Interviewer: A tyrosine on a strand is the lone aromatic residue in this site on Hda, the DnaA regulatory inactivator from Gammaproteobacteria.

The target sequence is: MTRQLPLPVELAPQADLADFIAGDNRQLLDLLQRIAADSNDEILFISGGPGSGKTHLLMGLCRRAEQQGRSCAYLPLDELRTLSPALLAGMEAMDILAVDGVQHIAGRDDWEEALFILFNLARDAGRSLVFSADRGPKQLALALPDLRSRLSWGSSYRLQPLDDTGLMELLQTQAQKRGLQLKPKVAQWLLRHCSRSPGNLLGILGRLDQKALAEKRHNLSLPFVQSCL

The starting minibinder, 77 residues long, is: MTLIEENAIKLEAVKHKVRAKAKESPEEGMELQYKEFAELLYDFKVEYLRRKEKGGWWDFSMRIIRDAVELHKEILS

Backbone model:
Amino acid sequence: MTRQLPLPVELAPQADLADFIAGDNRQLLDLLQRIAADSNDEILFISGGPGSGKTHLLMGLCRRAEQQGRSCAYLPLDELRTLSPALLAGMEAMDILAVDGVQHIAGRDDWEEALFILFNLARDAGRSLVFSADRGPKQLALALPDLRSRLSWGSSYRLQPLDDTGLMELLQTQAQKRGLQLKPKVAQWLLRHCSRSPGNLLGILGRLDQKALAEKRHNLSLPFVQSCL
Amino acid sequence: MTLIEENAIKLEAVKHKVRAKAKESPEEGMELQYKEFAELLYDFKVEYLRRKEKGGWWDFSMRIIRDAVELHKEILS
């Protein structure tokens, strides 16, 4: 017997724009909330180092937009680049285009041309465009100068890293949402012994959550955490 | 049948078709994957917008993308 129709919602989004700890990024978050709610014709470029939270912001934008009845296409270029750029065709029909990781297609003539075409079609349709990359648009190794110029048309923000207070708040807030007890001493230990990027810390918390579920515990004690790492 | 359910059936059919072609020729399987997944995602988007669906776009479009990426890796292995 062939397998029955799989359920389409097995992958729940983990990102929520309301859960993002602003730190020095309040202006950026305010703009993203406006884009999700009612702004049009926005062009926004977000740069930041690996694990700085760019992907979480873009996923959060899309989730918030859907909650408010607007369509948002999330386009992860690190994954999409192994597929045909024809995937971009018609995406300008969405209200918001969130293009994550432009650096991943730098130097790919086919993908750069397709993204340039999508940019122009989306602008003609009055859509909002949000890009992310590990560096600013002028520092990308893009082969197509017209694309580099277009990516520089709108607002550009560099995602500011959270300080220790912000990272502690992130860990404790996210643990509480998962029903886990993470005492401040254990959170401080994680900050000292793990890469301090938000993406890495949340990944570690996700792995701890899975192991805690398997052992039917809610308390992330220091011995437990140390045994999992 | 919901739009998501209809397209989940199409997604499984595309995966089966690509796997069969890849057994004959990995290169032809990769070419078929290129065309079929792009067409599937495009058709899903058109139907989603035409039916004025609310919600589910992000989750299922990511399912299509993730399945295509996994199949790409499978063919190369």

How do they meet?

Designer: The binder's third helix covers that tyrosine, target Y74, while its second helix lies along the target from L83 to M94. All structures and outcomes discussed here are computed predictions, with no laboratory measurement behind them.

Interviewer: What happens with W57F, in the binder's third helix?

Designer: It ranks far higher and becomes the running best. The tryptophan hydrogen-bonds to the backbone of target C72 and rests against M91 and M94, whereas phenylalanine meets A73 and M94. The pose also shifts: binder Y34 gains hydrogen bonds to target S84 and D110, while binder L41 leaves target M91. The smaller ring may let the whole binder settle better.

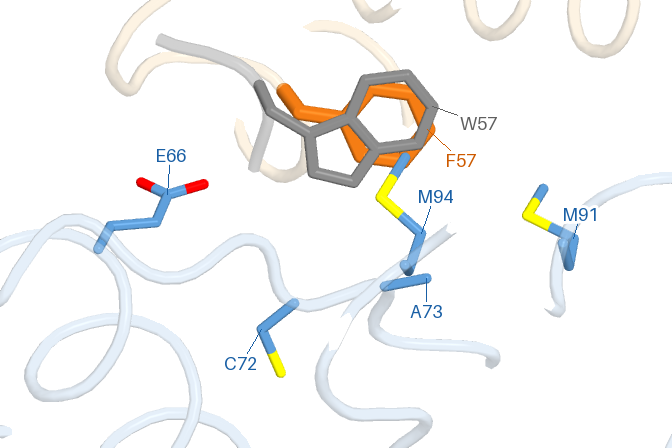
W57F beside target C72, A73, M91 and M94, with the old side chain gray, the new one orange and target residues blue. Throughout, dashed lines are the polar contacts of just the one model drawn; the discussion ignores those that don't recur across predictions.

Interviewer: And K45V, in the second helix?

Designer: Predicted binding is reduced, so lysine stays. It lies along target G90 and M91 and hydrogen-bonds to the backbone of A89. Valine keeps only M91, and its branching near the backbone may suit a helix poorly.

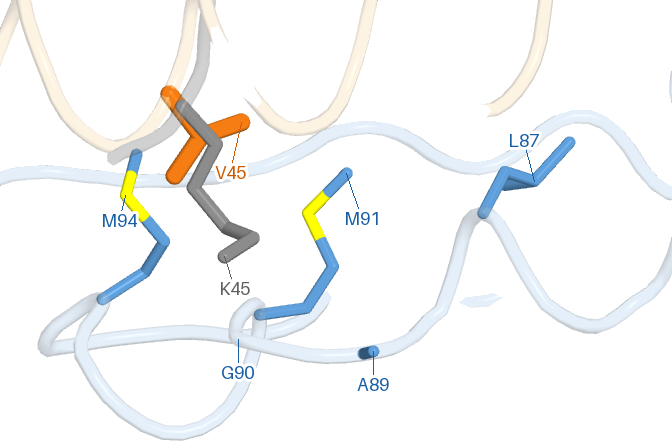
K45V with target A89, G90 and M91.

Interviewer: What about K45S at the same position?

Designer: That substitution is predicted to be harmless, though it is not kept. Serine only grazes target M91, so lysine's contacts look dispensable. Valine's trouble therefore probably comes from its own shape or chemistry.

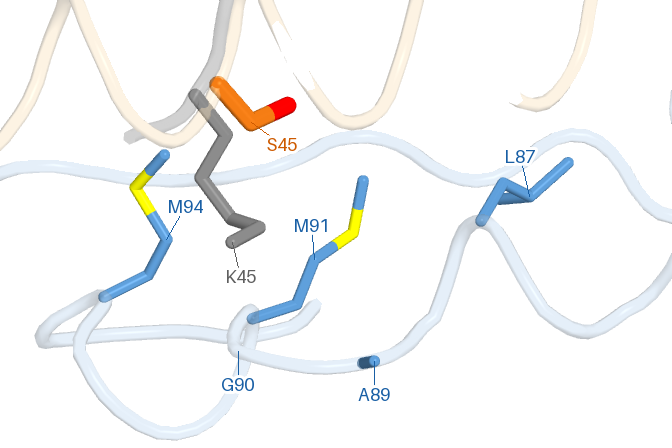
K45S with target A89, G90 and M91.

Interviewer: How does Y42I fare, a turn earlier?

Designer: This variant is predicted to bind more tightly and takes over as the running best. Tyrosine leans on target A89, in a loop, while isoleucine meets L87, in a helix. An aliphatic side chain plausibly fits that leucine better.

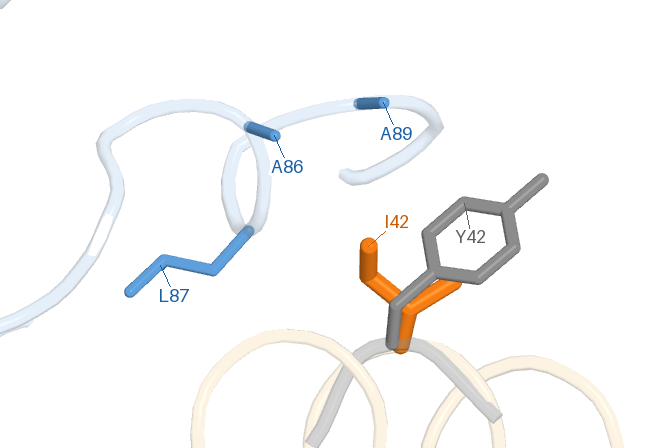
Y42I near target A86, L87 and A89.

Interviewer: What does F57G do?

Designer: It ranks far lower. The ring's contacts with target A73 and M94 vanish, and glycine merely brushes E66. Removing the side chain probably uncovers a hydrophobic patch and may loosen the helix too.

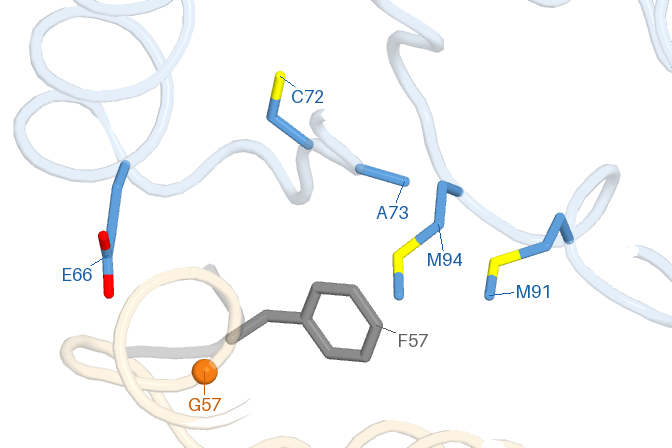
F57G with target E66, A73 and M94.

Interviewer: And L49K, in the second helix?

Designer: Predicted binding is greatly reduced. Leucine sits against target M94. Lysine keeps that contact and adds A93, including a hydrogen bond to its backbone, so the contacts alone don't explain the drop. Partly burying a charge may be the cost.

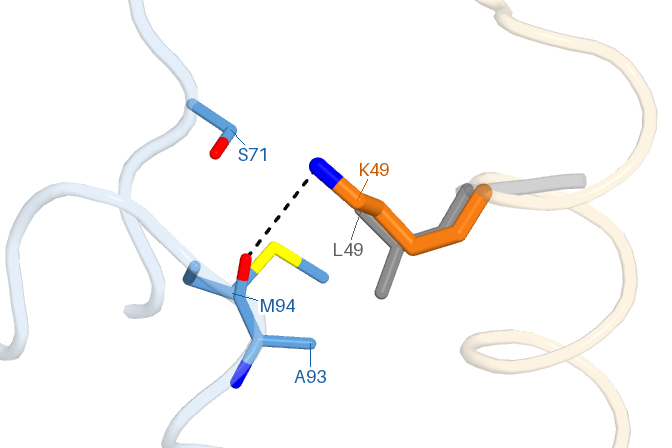
L49K beside target A93 and M94.

Interviewer: What if the charge at binder position 45 is reversed, with K45E?

Designer: The variant is predicted to bind more weakly. Glutamate still lies against target G90 and M91 and gains a hydrogen bond to the backbone of M91. Since uncharged serine is tolerated, the negative charge may be unwelcome beside this loop.

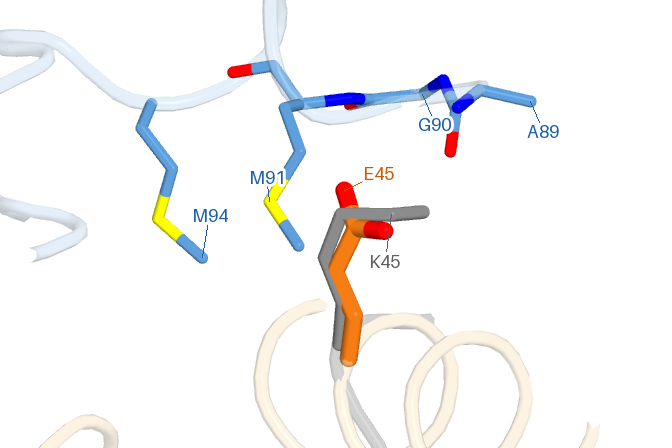
K45E with target G90, M91 and M94.

Interviewer: How about V69W, in the third helix?

Designer: Predicted binding is improved, and this becomes the running best. Valine touches target E79, while tryptophan also reaches T82, presumably covering more of that helix. Elsewhere, binder F57 gains target M91 and a backbone hydrogen bond to target E66, while binder Y34 loses its bond to target D110. The benefit may not be purely local.

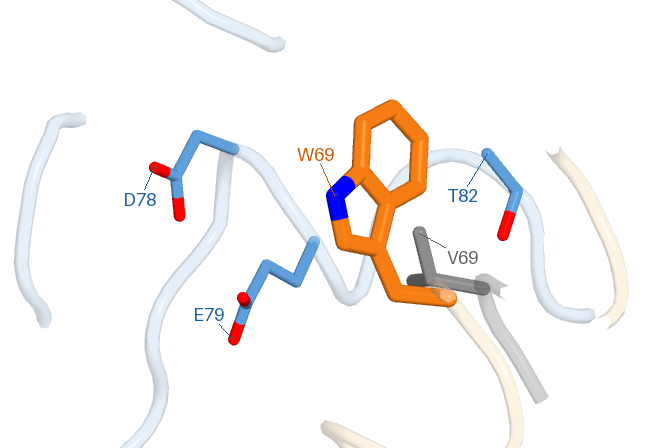
V69W alongside target D78, E79 and T82.

Interviewer: What comes of A38F, in the second helix?

Designer: It is predicted to be very harmful. Alanine nestles against target S84 and L87, and with phenylalanine the binder can no longer be placed reliably. The likely reason is too little room for a ring.

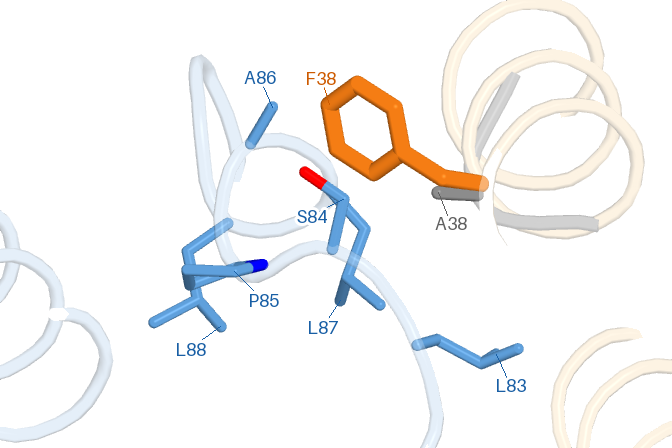
A38F laid onto the earlier design's pose, near target S84, A86 and L87.

Interviewer: And K54R, in the binder loop before the third helix?

Designer: Predicted binding is essentially unchanged, and lysine remains. It hardly reaches target G69, whereas arginine rests there and hydrogen-bonds to the backbone. Such a bond may be worth little when water can serve equally well.

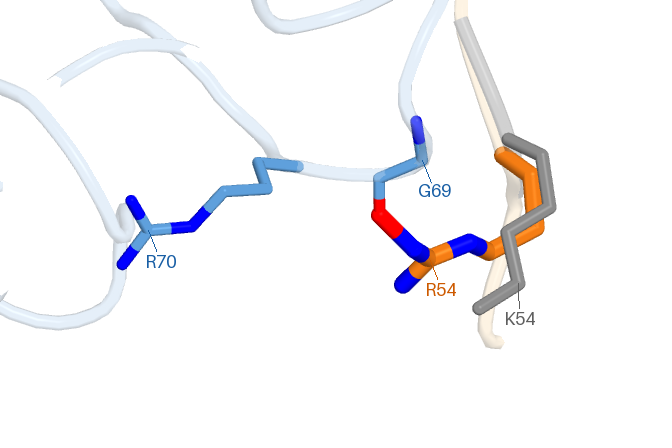
K54R near target G69 and R70.

Interviewer: What is the result of A68P?

Designer: That variant ranks far lower. Both residues contact target L83, but proline lacks the amide hydrogen a helix needs and probably distorts the third helix. Other contacts rearrange: binder Q33 loses its hydrogen bond to target T82, and binder F57 and I65 part from target M91 and E79, respectively.

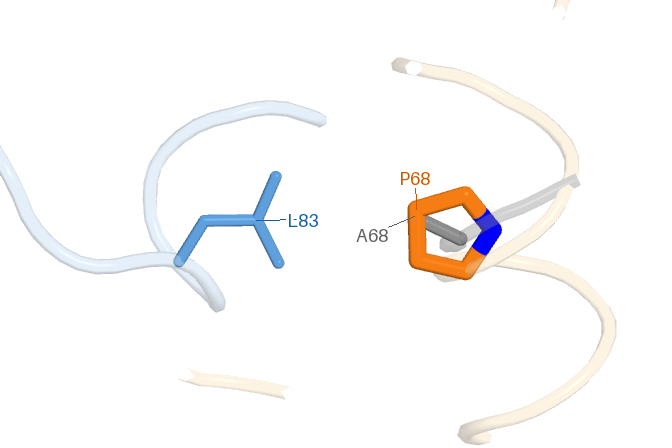
A68P beside target L83.

Interviewer: How does W69Y compare?

Designer: It ranks about level, so the running best keeps tryptophan. Both rings lie against target E79 and T82, suggesting that either has the reach valine lacks.

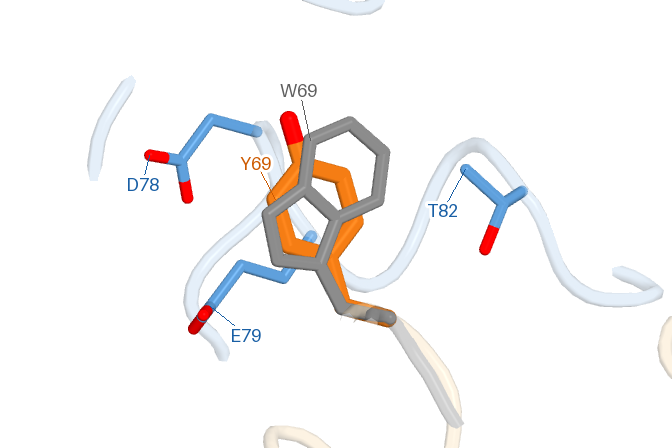
W69Y alongside target D78, E79 and T82.

Interviewer: What about G56N, in the binder loop?

Designer: It is predicted to bind much more weakly. Glycine's backbone hydrogen-bonds to target E66. The asparagine variant has no dependable bound arrangement, so its contacts cannot tell us why.

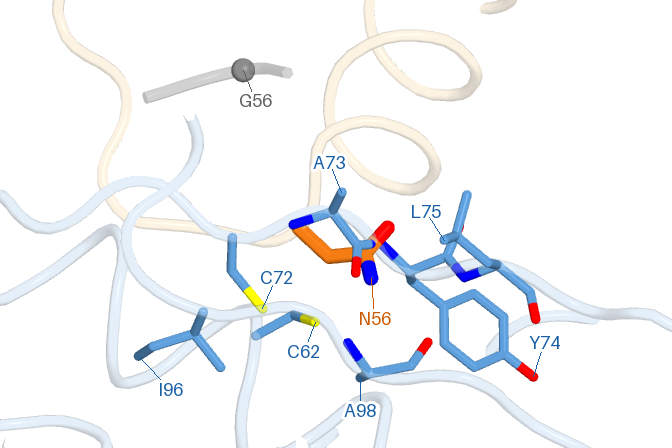
G56N laid onto the earlier design's pose, with target C62, C72, A73 and Y74.

Interviewer: And Y34F, in the second helix?

Designer: The substitution is predicted to be harmless, but it is not carried forward. Phenylalanine keeps the contacts with target L83 and S84, including the bond between backbones at S84, and adds T82. The hydroxyl seems unnecessary in the running best.

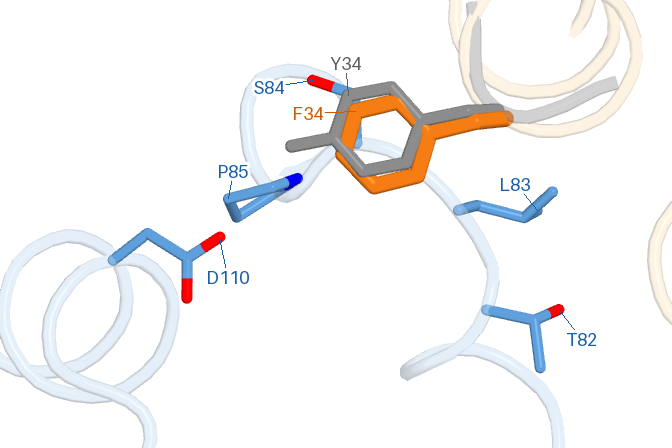
Y34F with target T82, L83, S84 and D110.

Interviewer: What does R66L do in the third helix?

Designer: It leaves predicted binding about the same, and arginine stays. Its salt bridges to target E10 and E79 give way to a leucine contact with target P6, and binder W69 leaves target T82. The bridges may contribute little, or the hydrophobic contact may compensate.

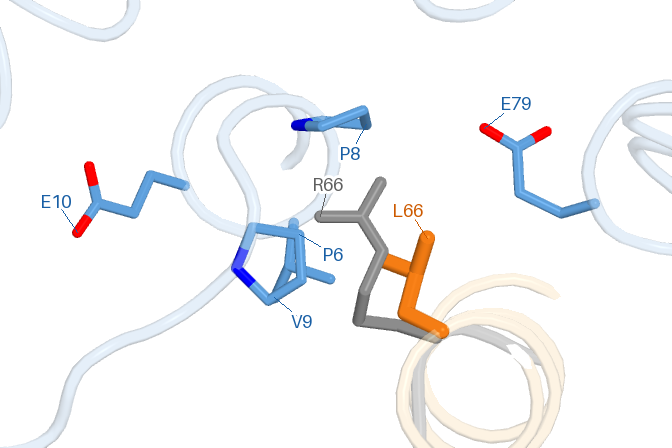
R66L near target P6, E10 and E79.

Interviewer: And G56M?

Designer: It ranks about the same and is not adopted. Methionine only skims target E66, without glycine's backbone hydrogen bond. Neither that bond nor glycine itself appears essential, which leaves the asparagine result unexplained.

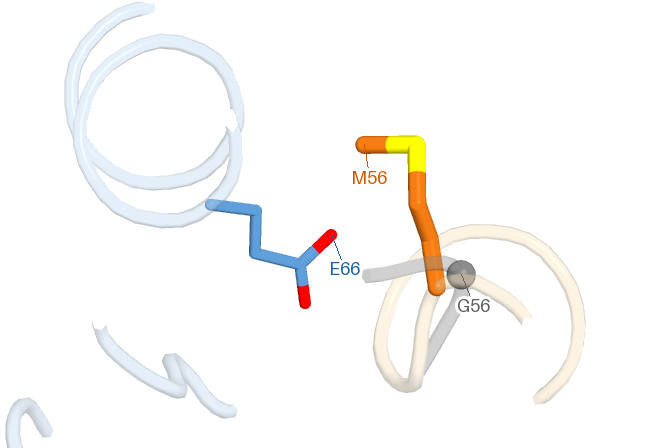
G56M beside target E66.

Interviewer: Which design stands as the best overall?

Designer: The one combining W57F, Y42I and V69W. It ranks far higher than the start, and its interface is predicted with confidence.

Its sequence is: MTLIEENAIKLEAVKHKVRAKAKESPEEGMELQYKEFAELLIDFKVEYLRRKEKGGFWDFSMRIIRDAWELHKEILS

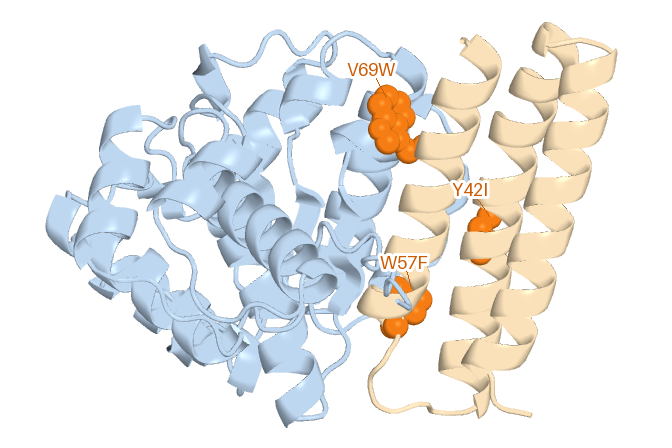
The whole final complex, with the target pale blue, the binder pale orange and the side chains that differ from the start as orange spheres.

Interviewer: So what does this target want from a binder?

Designer: The predictions favor hydrophobic side chains sized to their places. On the second helix, that means a small alanine at 38 and isoleucine at 42, both against target L87, and leucine at 49 against target M94. On the third, they prefer phenylalanine at 57 to tryptophan or glycine for target A73, M91 and M94, and tryptophan or tyrosine at 69 across target E79 and T82. Binder W58 and M62 cover target Y74, and binder I65 meets target L80, though no variant tests them.

There is more freedom at binder positions 34, 54 and 66, while 45 accepts lysine or serine. The predictions disfavor bulk at 38, valine or glutamate at 45, lysine at 49, asparagine at 56 and proline at 68. Overall, they appear to favor a close nonpolar fit over extra hydrogen bonds or salt bridges.